Designing a minibinder against an HTH iclR-type domain-containing protein

The target was an HTH iclR-type domain-containing protein, with this sequence: MTACHRNTQLSVQIRQILETVPESALPMTYQQLAEALALEPPRTIQRVALTLEELMREDAEQGRPFIAALVVSRQGEGLPAMGFFDLAVELERFPSDPAQYAEAYLAEFRQAMAQRG

The minibinder started from this sequence: QPHLDETLLSPEQMAAVKRIIAAMPLSGERHRDFNIAFDRAEPFMKSKDDLNKLEQVLFDYFMVQQ

Here is the predicted structure of the unmutated complex.
């Protein structure tokens, strides 16, 4: 196996699912993604969310759109969890003003969708 | 103001969750606060399905709404 700890088996599985599901199945919720991965309780949603943050760092390093933009909360008006925005700002990909988050997210979502194919 | 989704768990389970959250000092680190709340509420859950519902309630509260 590689020496790189950031390429966990879960991160590979999540990327594969998000790259291959039909466009009509996107965006997925964190719960839907955890179910698609058949993760064993407890804390399946949290584990997915943390792994999506790992993928955000990888995508930023590679100059790619955030694949994590394809996953949203069931609340929050169809937006990702707050950790997504916190990290996107930390990675200097999103503006720090929360009033601009929804517009920035929609642009990122479109880019992530276009990157799939 | 964060809001707990009370529709997923039994009233008795939700009362326990509310008591636990009310007693917690908030650290501001979302995953840490989530983990503490989950660990303290877990003994009140009766099945794997309850654990999934607990997780969804706490994820919405700590990870989405905070």
């Amino acid at each position: 196996m590689t020496a790189c700890h950031r390429n966990t088996q879960l991160s590979v599985q999540i990327r594969q699912i998000l790259e291959t599901v039909p466009e009509s199945a996107l965006p997925m919720t964190y719960q839907q993604l955890a179910e698609a991965l058949a993760l064993e309780p407890p804390r399946t949603i949290q584990r997915v969310a943390l792994t999506l943050e790992e993928l955000m760092r990888e995508d930023a390093e590679q100059g790619r759109p955030f694949i994590a933009a394809l996953v949203v909360s069931r609340q929050g008006e169809g937006l990702p969890a707050m950790g997504f925005f916190d990290l996107a700002v930390e990675l200097e990909r999103f503006p720090s003003d929360p009033a601009q988050y929804a517009e920035a997210y929609l642009a990122e979502f479109r880019q992530a969708m276009a990157q799939r194919g | 103001q964060p809001h707990l989704d009370e529709t997923l768990l039994s009233p008795e389970q939700m009362a326990a969750v509310k008591r636990i959250i009310a007693a917690m000092p908030l650290s501001g680190e979302r995953h840490r606060d989530f983990n503490i709340a989950f660990d303290r509420a877990e003994p009140f859950m009766k099945s794997k399905d309850d654990l999934n519902k607990l997780e969804q309630v706490l994820f919405d509260y700590f990870m989405v709404q905070q």

All structures here were computer-generated, and all binding effects were predicted from them rather than measured.

The first step, Q65N, was expected to reduce affinity. The binder's Gln65, on helix 3, had made a hydrogen bond to the target's Gln75, whereas asparagine lay against the target's Met82. Asparagine carries the same amide on a shorter arm, so it may have lacked the reach. The starting design remained the current lead.

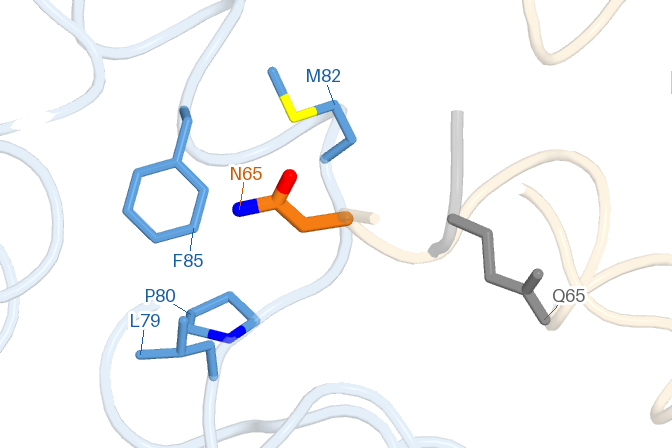
Q65N near the target's Pro80, Met82 and Phe85, with the old binder overlaid on the new pose; old side chains are gray, new ones orange and target residues blue. Dashes in these pictures mark polar contacts in a single prediction; the discussion ignores those that don't recur across predictions.

Next came F34L with Q56R, predicted to be deleterious. On helix 2, the binder's Phe34 had rested on the target's Arg43 and Gln46, but leucine reached only Gln46. Arginine at binder position 56 gave up glutamine's packing against the target's Ile45 and Arg74 and put a positive charge beside Arg74. Lost packing and repulsion could both have contributed.

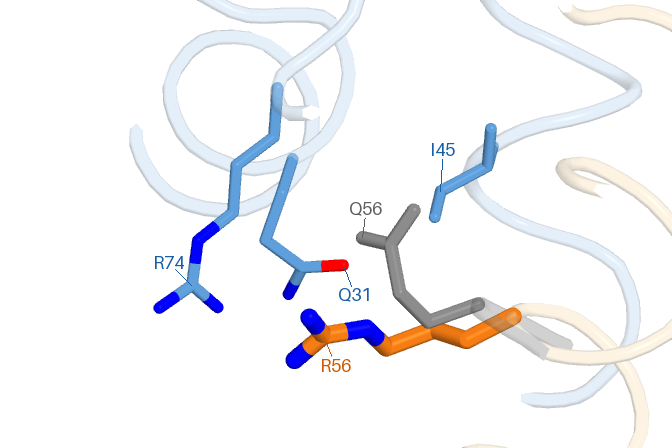
Q56R beside the target's Gln31, Ile45 and Arg74.

With F34Q and V64D, the design was expected to be a much weaker binder. It could not be placed reliably on the target, so its contacts were unknown. Both edits made a hydrophobic side chain polar, and a charge may have been costly where the binder's Val64 had nestled against the target's Ser73 and Ala81.

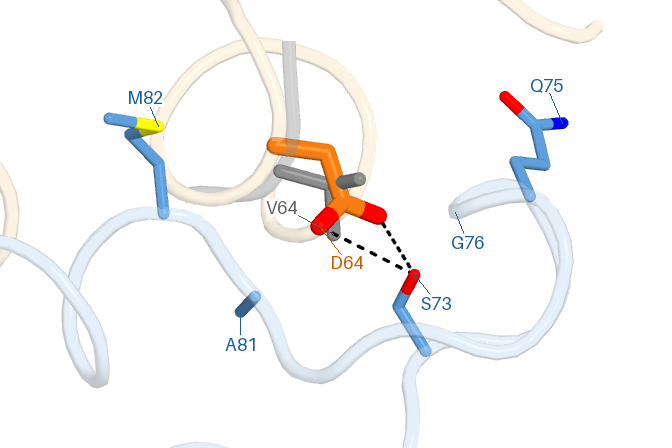
V64D with the target's Ser73, Gln75, Ala81 and Met82.

Pairing D39Y with M63Y was predicted to be deleterious. The binder's Asp39 had formed a salt bridge with the target's Arg43, and tyrosine there found no lasting partner. The binder's Tyr63 kept methionine's backbone hydrogen bond to the target's Met82 and added a bond to its Gln46, apparently too little compensation.

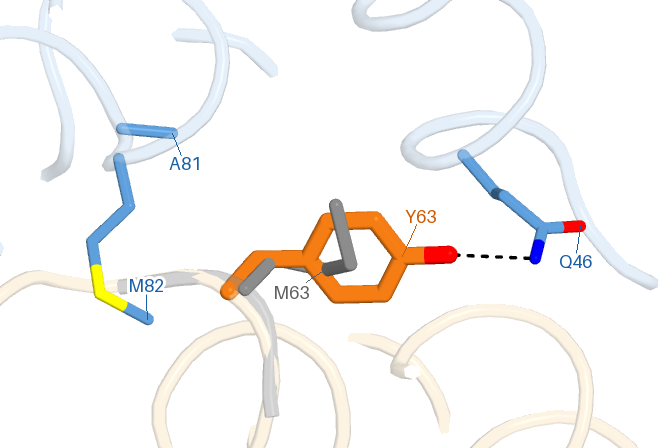
M63Y among the target's Gln46, Ala81 and Met82.

E55D and M63I together were expected to enhance affinity. Like the glutamate before it, the binder's Asp55 hydrogen-bonded to the backbone of the target's Thr44, Ile45 and Gln46. These residues begin a helix, where exposed backbone amides welcome a carboxylate, and the shorter aspartate may have capped them with less loss of freedom. The binder's Ile63 only grazed the target, while its Val64 took over the backbone bond to the target's Met82. Neither edit could be credited alone, and both entered the current lead.

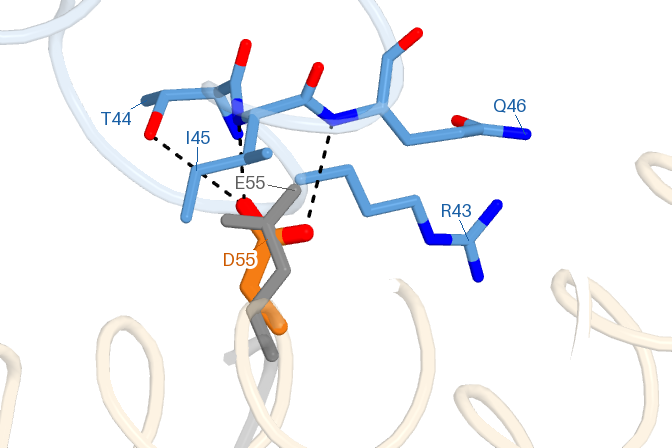
E55D against the target's Arg43, Thr44, Ile45 and Gln46.

The following step, D55E with I63F, was expected to reduce affinity sharply. The binder's Glu55 still bonded to the backbone of that target helix but lost aspartate's additional hydrogen bond to Thr44. Its Phe63 regained the backbone bond to the target's Met82. The result fitted a preference for the shorter acid, although the aromatic ring could also have been responsible.

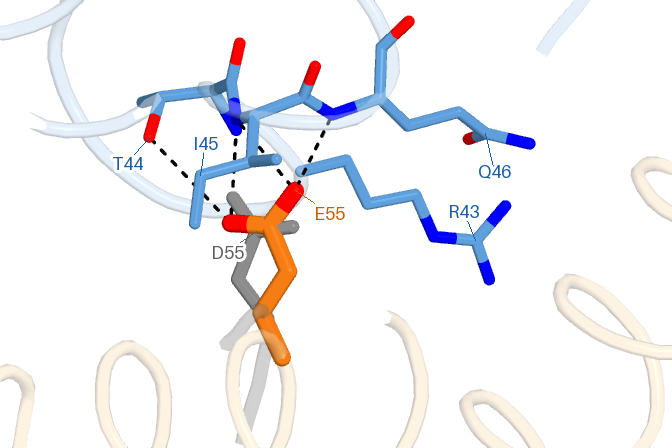
D55E against the target's Arg43, Thr44, Ile45 and Gln46.

H3K with I63L was predicted to be neutral. The binder's His3, in a loop, had only brushed the target's Gln75, and lysine made no stable contact. Leucine at binder position 63 leaned on the target's Gln46 and bonded to the backbone of its Met82. Another aliphatic side chain thus seemed acceptable there, but the current lead stayed unchanged.

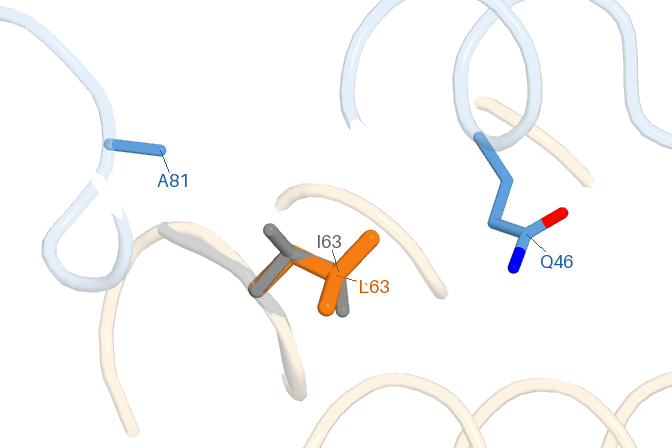
I63L near the target's Gln46 and Ala81.

On its own, D55F was predicted to be strongly deleterious. No dependable bound arrangement emerged. A phenyl ring cannot accept the hydrogen bonds that the binder's Asp55 had received from the start of the target helix, and it needs much more room, so the edit probably removed an anchor of the interface.

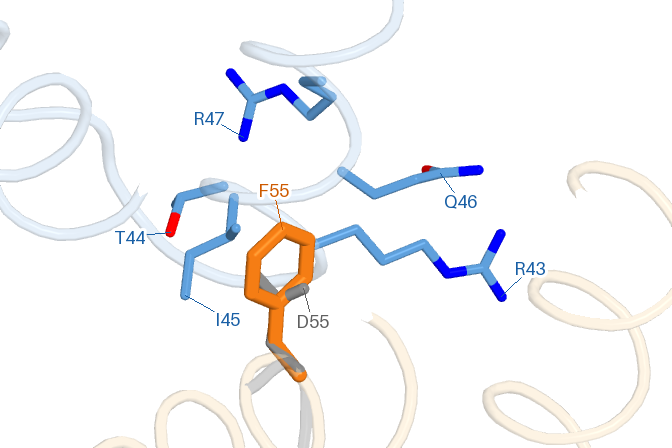
D55F overlaid on the earlier design's pose, with the target's Arg43 through Arg47.

The design carrying R19K and L26Y was expected to be a stronger binder. Neither binder position, 19 in helix 1 or 26 in a loop, made lasting contact with the target before or after, so the contacts did not explain the gain. Both edits joined the current lead.

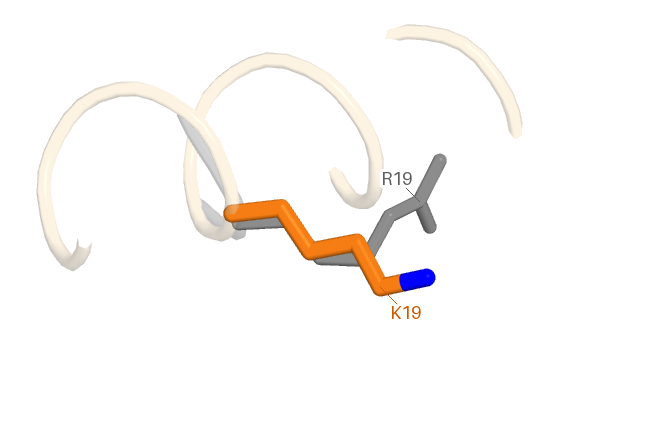
R19K on the binder, with no target residue near enough to draw.

K48S with D49E was expected to leave affinity about the same. The binder's Lys48 had formed a salt bridge with the target's Glu40 and lain against its Pro41; serine merely skimmed Pro41. Binder position 49 had no steady partner with either acid. That salt bridge therefore looked dispensable, and neither edit was kept.

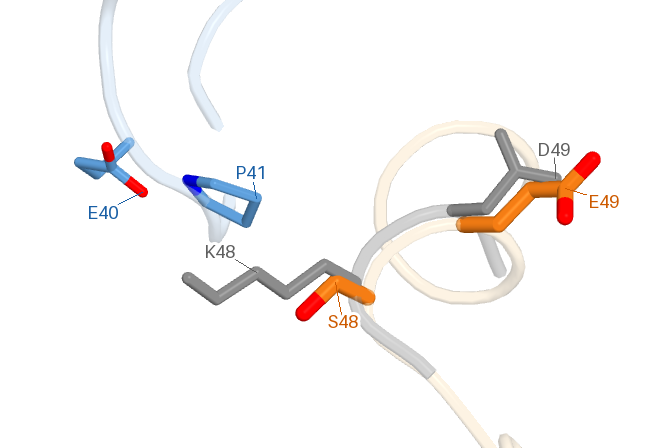
K48S and D49E with the target's Glu40 and Pro41.

For D39Q with F59S, the prediction was a much weaker binder. The ring of the binder's Phe59 had covered a hydrophobic patch formed by the target's Tyr30, Ile45 and Ala49, of which the small, polar serine touched only Ile45. Glutamine at binder position 39 also lost the salt bridge to the target's Arg43. Either loss could have mattered.

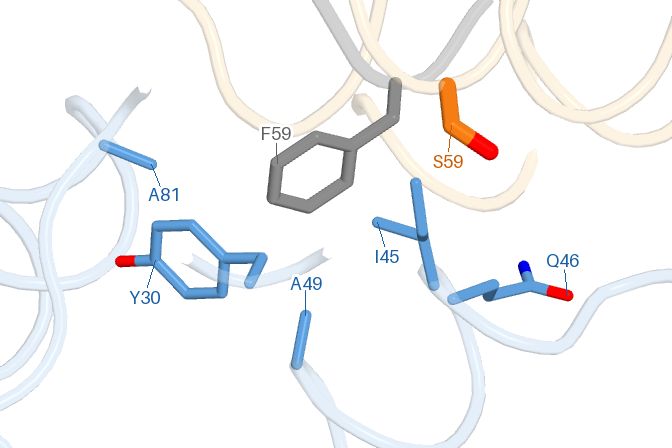
F59S facing the target's Tyr30, Ile45, Ala49 and Ala81.

The single edit E29D was predicted to be neutral. This binder loop position had no persistent target contact in either form, and its charge was preserved, so there was probably little to disturb. The current lead kept its glutamate.

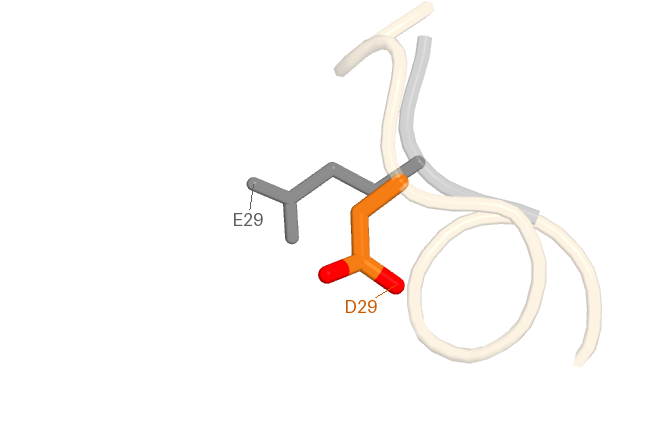
E29D on the binder, with no target residue within drawing range.

Combining F34M and Q65R was expected to reduce affinity. Arginine at binder position 65 preserved the hydrogen bond to the target's Gln75. Methionine at 34, like leucine earlier, touched the target's Gln46 but lost its Arg43, suggesting that a flat ring suited that arginine better. The binder's Asp55 also lost part of its hydrogen bonding, so the cause remained uncertain.

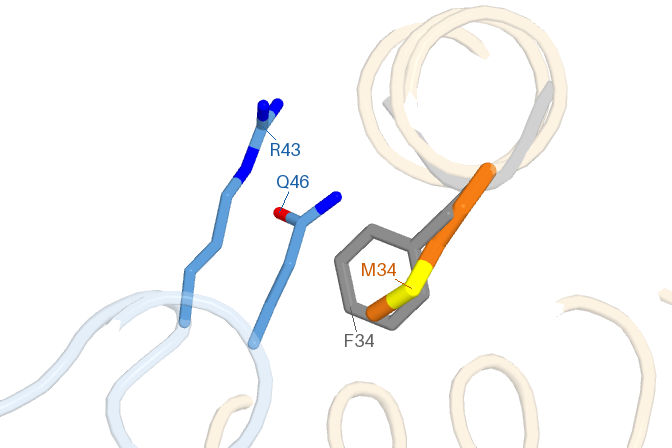
F34M beside the target's Arg43 and Gln46.

F38I and Q56I were together predicted to make little difference. Isoleucine at binder position 38 met the target's Pro42 and Arg43, as phenylalanine had. At 56 it retained contact with the target's Ile45 and Arg74 and added Gln31. Both sites seemed to tolerate a branched hydrophobic residue, though the added packing may have been offset by hydrogen bonds lost at the binder's His31 and Asp55. The edits were not carried forward.

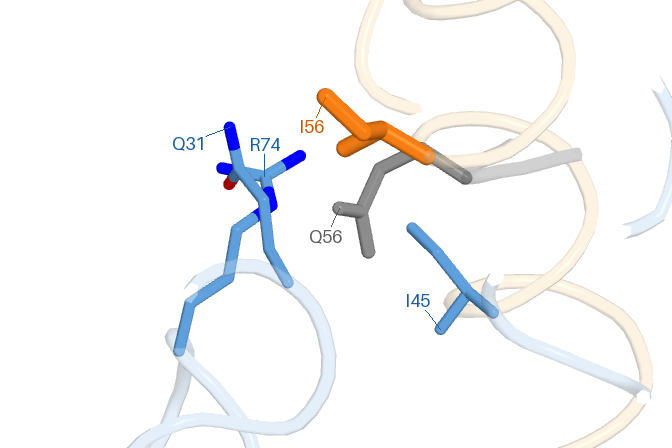
Q56I among the target's Gln31, Ile45 and Arg74.

H31I, made alone, was expected to reduce affinity greatly. On helix 2, the binder's His31 had hydrogen-bonded to the target's Gln46 and Glu53 while resting on its Leu50. Isoleucine only pressed against Gln46, and the binder's Asp55 and Ile63 lost bonds to the target backbone as well. The site appeared to need histidine's combination of a flat surface and polar nitrogens.

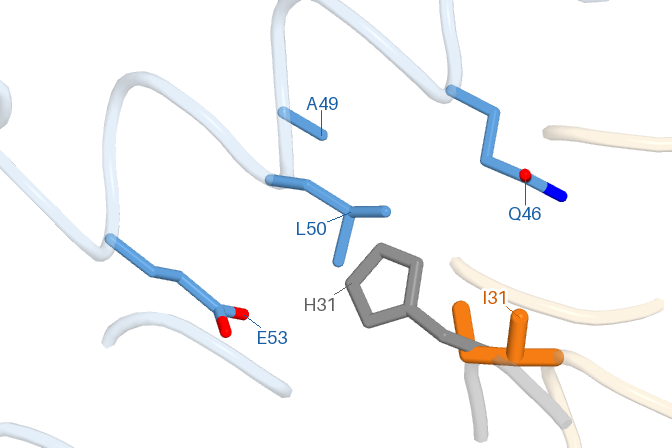
H31I with the target's Gln46, Ala49, Leu50 and Glu53.

Then came Q66M, which was predicted to be beneficial. The binder's terminal Gln66 had made glancing contact with the target's Met82, and methionine had no regular partner at all, leaving the gain unexplained by contacts. The edit became part of the current lead.

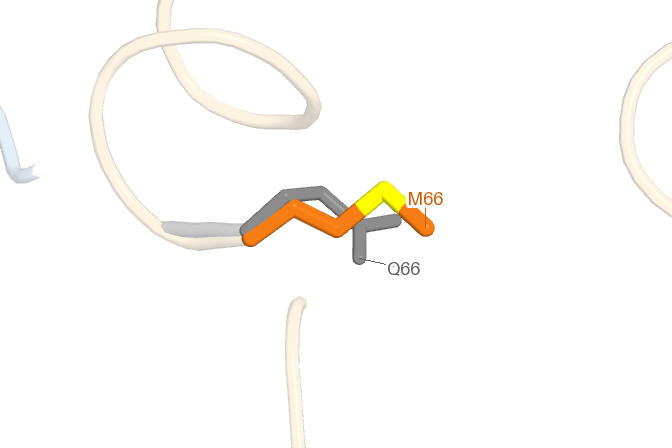
Q66M on the binder, with no target residue close enough to show.

N52F with I63Y was expected to give a far weaker binder. The binder's Phe52 settled onto the target's Pro41 and Thr44, which asparagine had scarcely reached. Its Tyr63 engaged the target's Gln46 and kept the backbone bond to Met82, but not that to Gly83. Meanwhile, the binder's Arg30 lost its packing against the target's Met82 and Gly83, and its His31 lost the bond to Glu53. The larger rings may have made their contacts at their neighbors' expense.

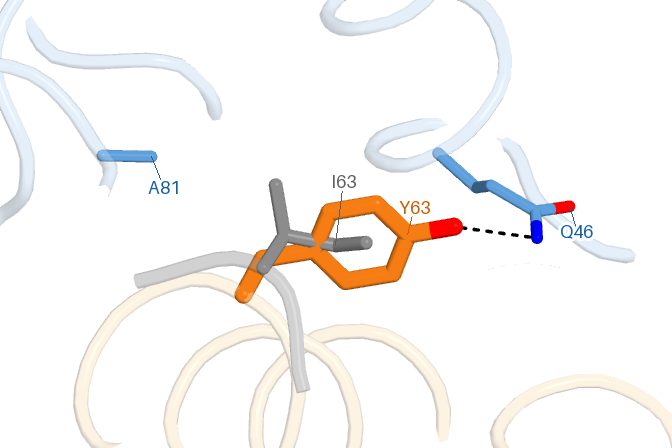
I63Y near the target's Gln46 and Ala81.

The step combining V64L and Q65Y was predicted to be strongly deleterious. Leucine at binder position 64 reproduced valine's contacts with the target's Ser73, Ala81 and Met82, but tyrosine at 65 lost the hydrogen bond to its Gln75. The salt bridge from the binder's Asp5 to the target's Arg74 also disappeared. The loss at Gln75 echoed Q65N, although leucine's extra bulk could have contributed.

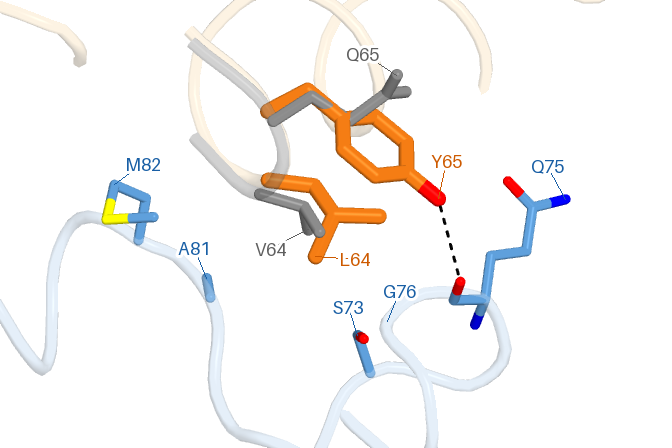
V64L and Q65Y with the target's Ser73, Gln75, Ala81 and Met82.

D39I together with D60T was expected to reduce affinity substantially. Isoleucine at binder position 39 gave up the salt bridge to the target's Arg43. The binder's Asp60 had paired with the target's Arg74 and hydrogen-bonded to its Gln75, whereas threonine hardly reached Gln75. With the bridge from the binder's Asp5 gone too, both target arginines lost their salt bridges, a plausible reason for so large a drop.

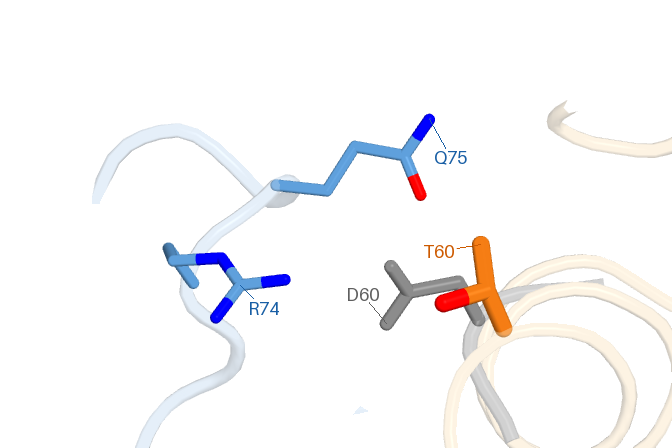
D60T beside the target's Arg74 and Gln75.

The best design overall carried R19K, L26Y, E55D, M63I and Q66M. Its interface was modelled with confidence, and it was expected to be a much stronger binder than the starting design. Its sequence was: QPHLDETLLSPEQMAAVKKIIAAMPYSGERHRDFNIAFDRAEPFMKSKDDLNKLDQVLFDYFIVQM

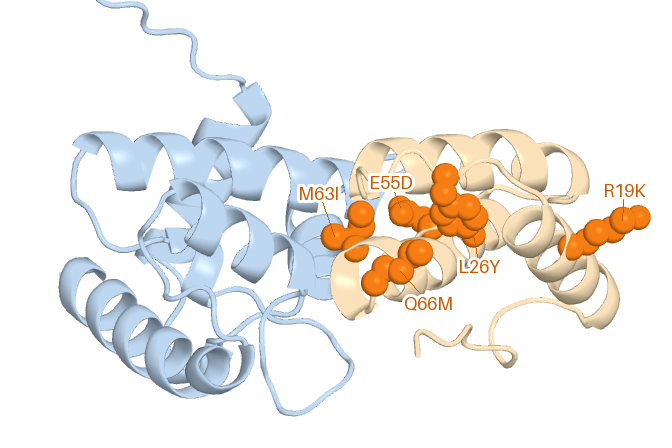
The whole final complex, with the target pale blue, the binder pale orange and side chains that differ from the start as orange spheres.

Taken together, the predictions favored a binder that gripped this target through helices 2 and 3. The clearest needs, from single edits, were an acid at binder position 55 to cap the target helix beginning at Thr44, histidine at 31 beside the target's Leu50 and Glu53, and a polar side chain at 65 long enough to bond with the target's Gln75. Paired edits suggested, less directly, aspartate over glutamate at 55, phenylalanine at 34 against the target's Arg43 and at 59 on its hydrophobic patch, and acids at 39 and 60 facing its Arg43 and Arg74. They also favored an aliphatic residue at 63 and valine at 64, where the binder's backbone met that of the target's Met82 and Gly83.

Binder positions 38, 48 and 56 allowed some variation, and the gains from edits at 19, 26 and 66 had no evident basis in contacts. The predictions argued against hydrophobic replacements at 31 or 55 and, more tentatively, against aromatic rings at 63, a negative charge at 64, a positive charge at 56 and removal of the acids facing the target's arginines.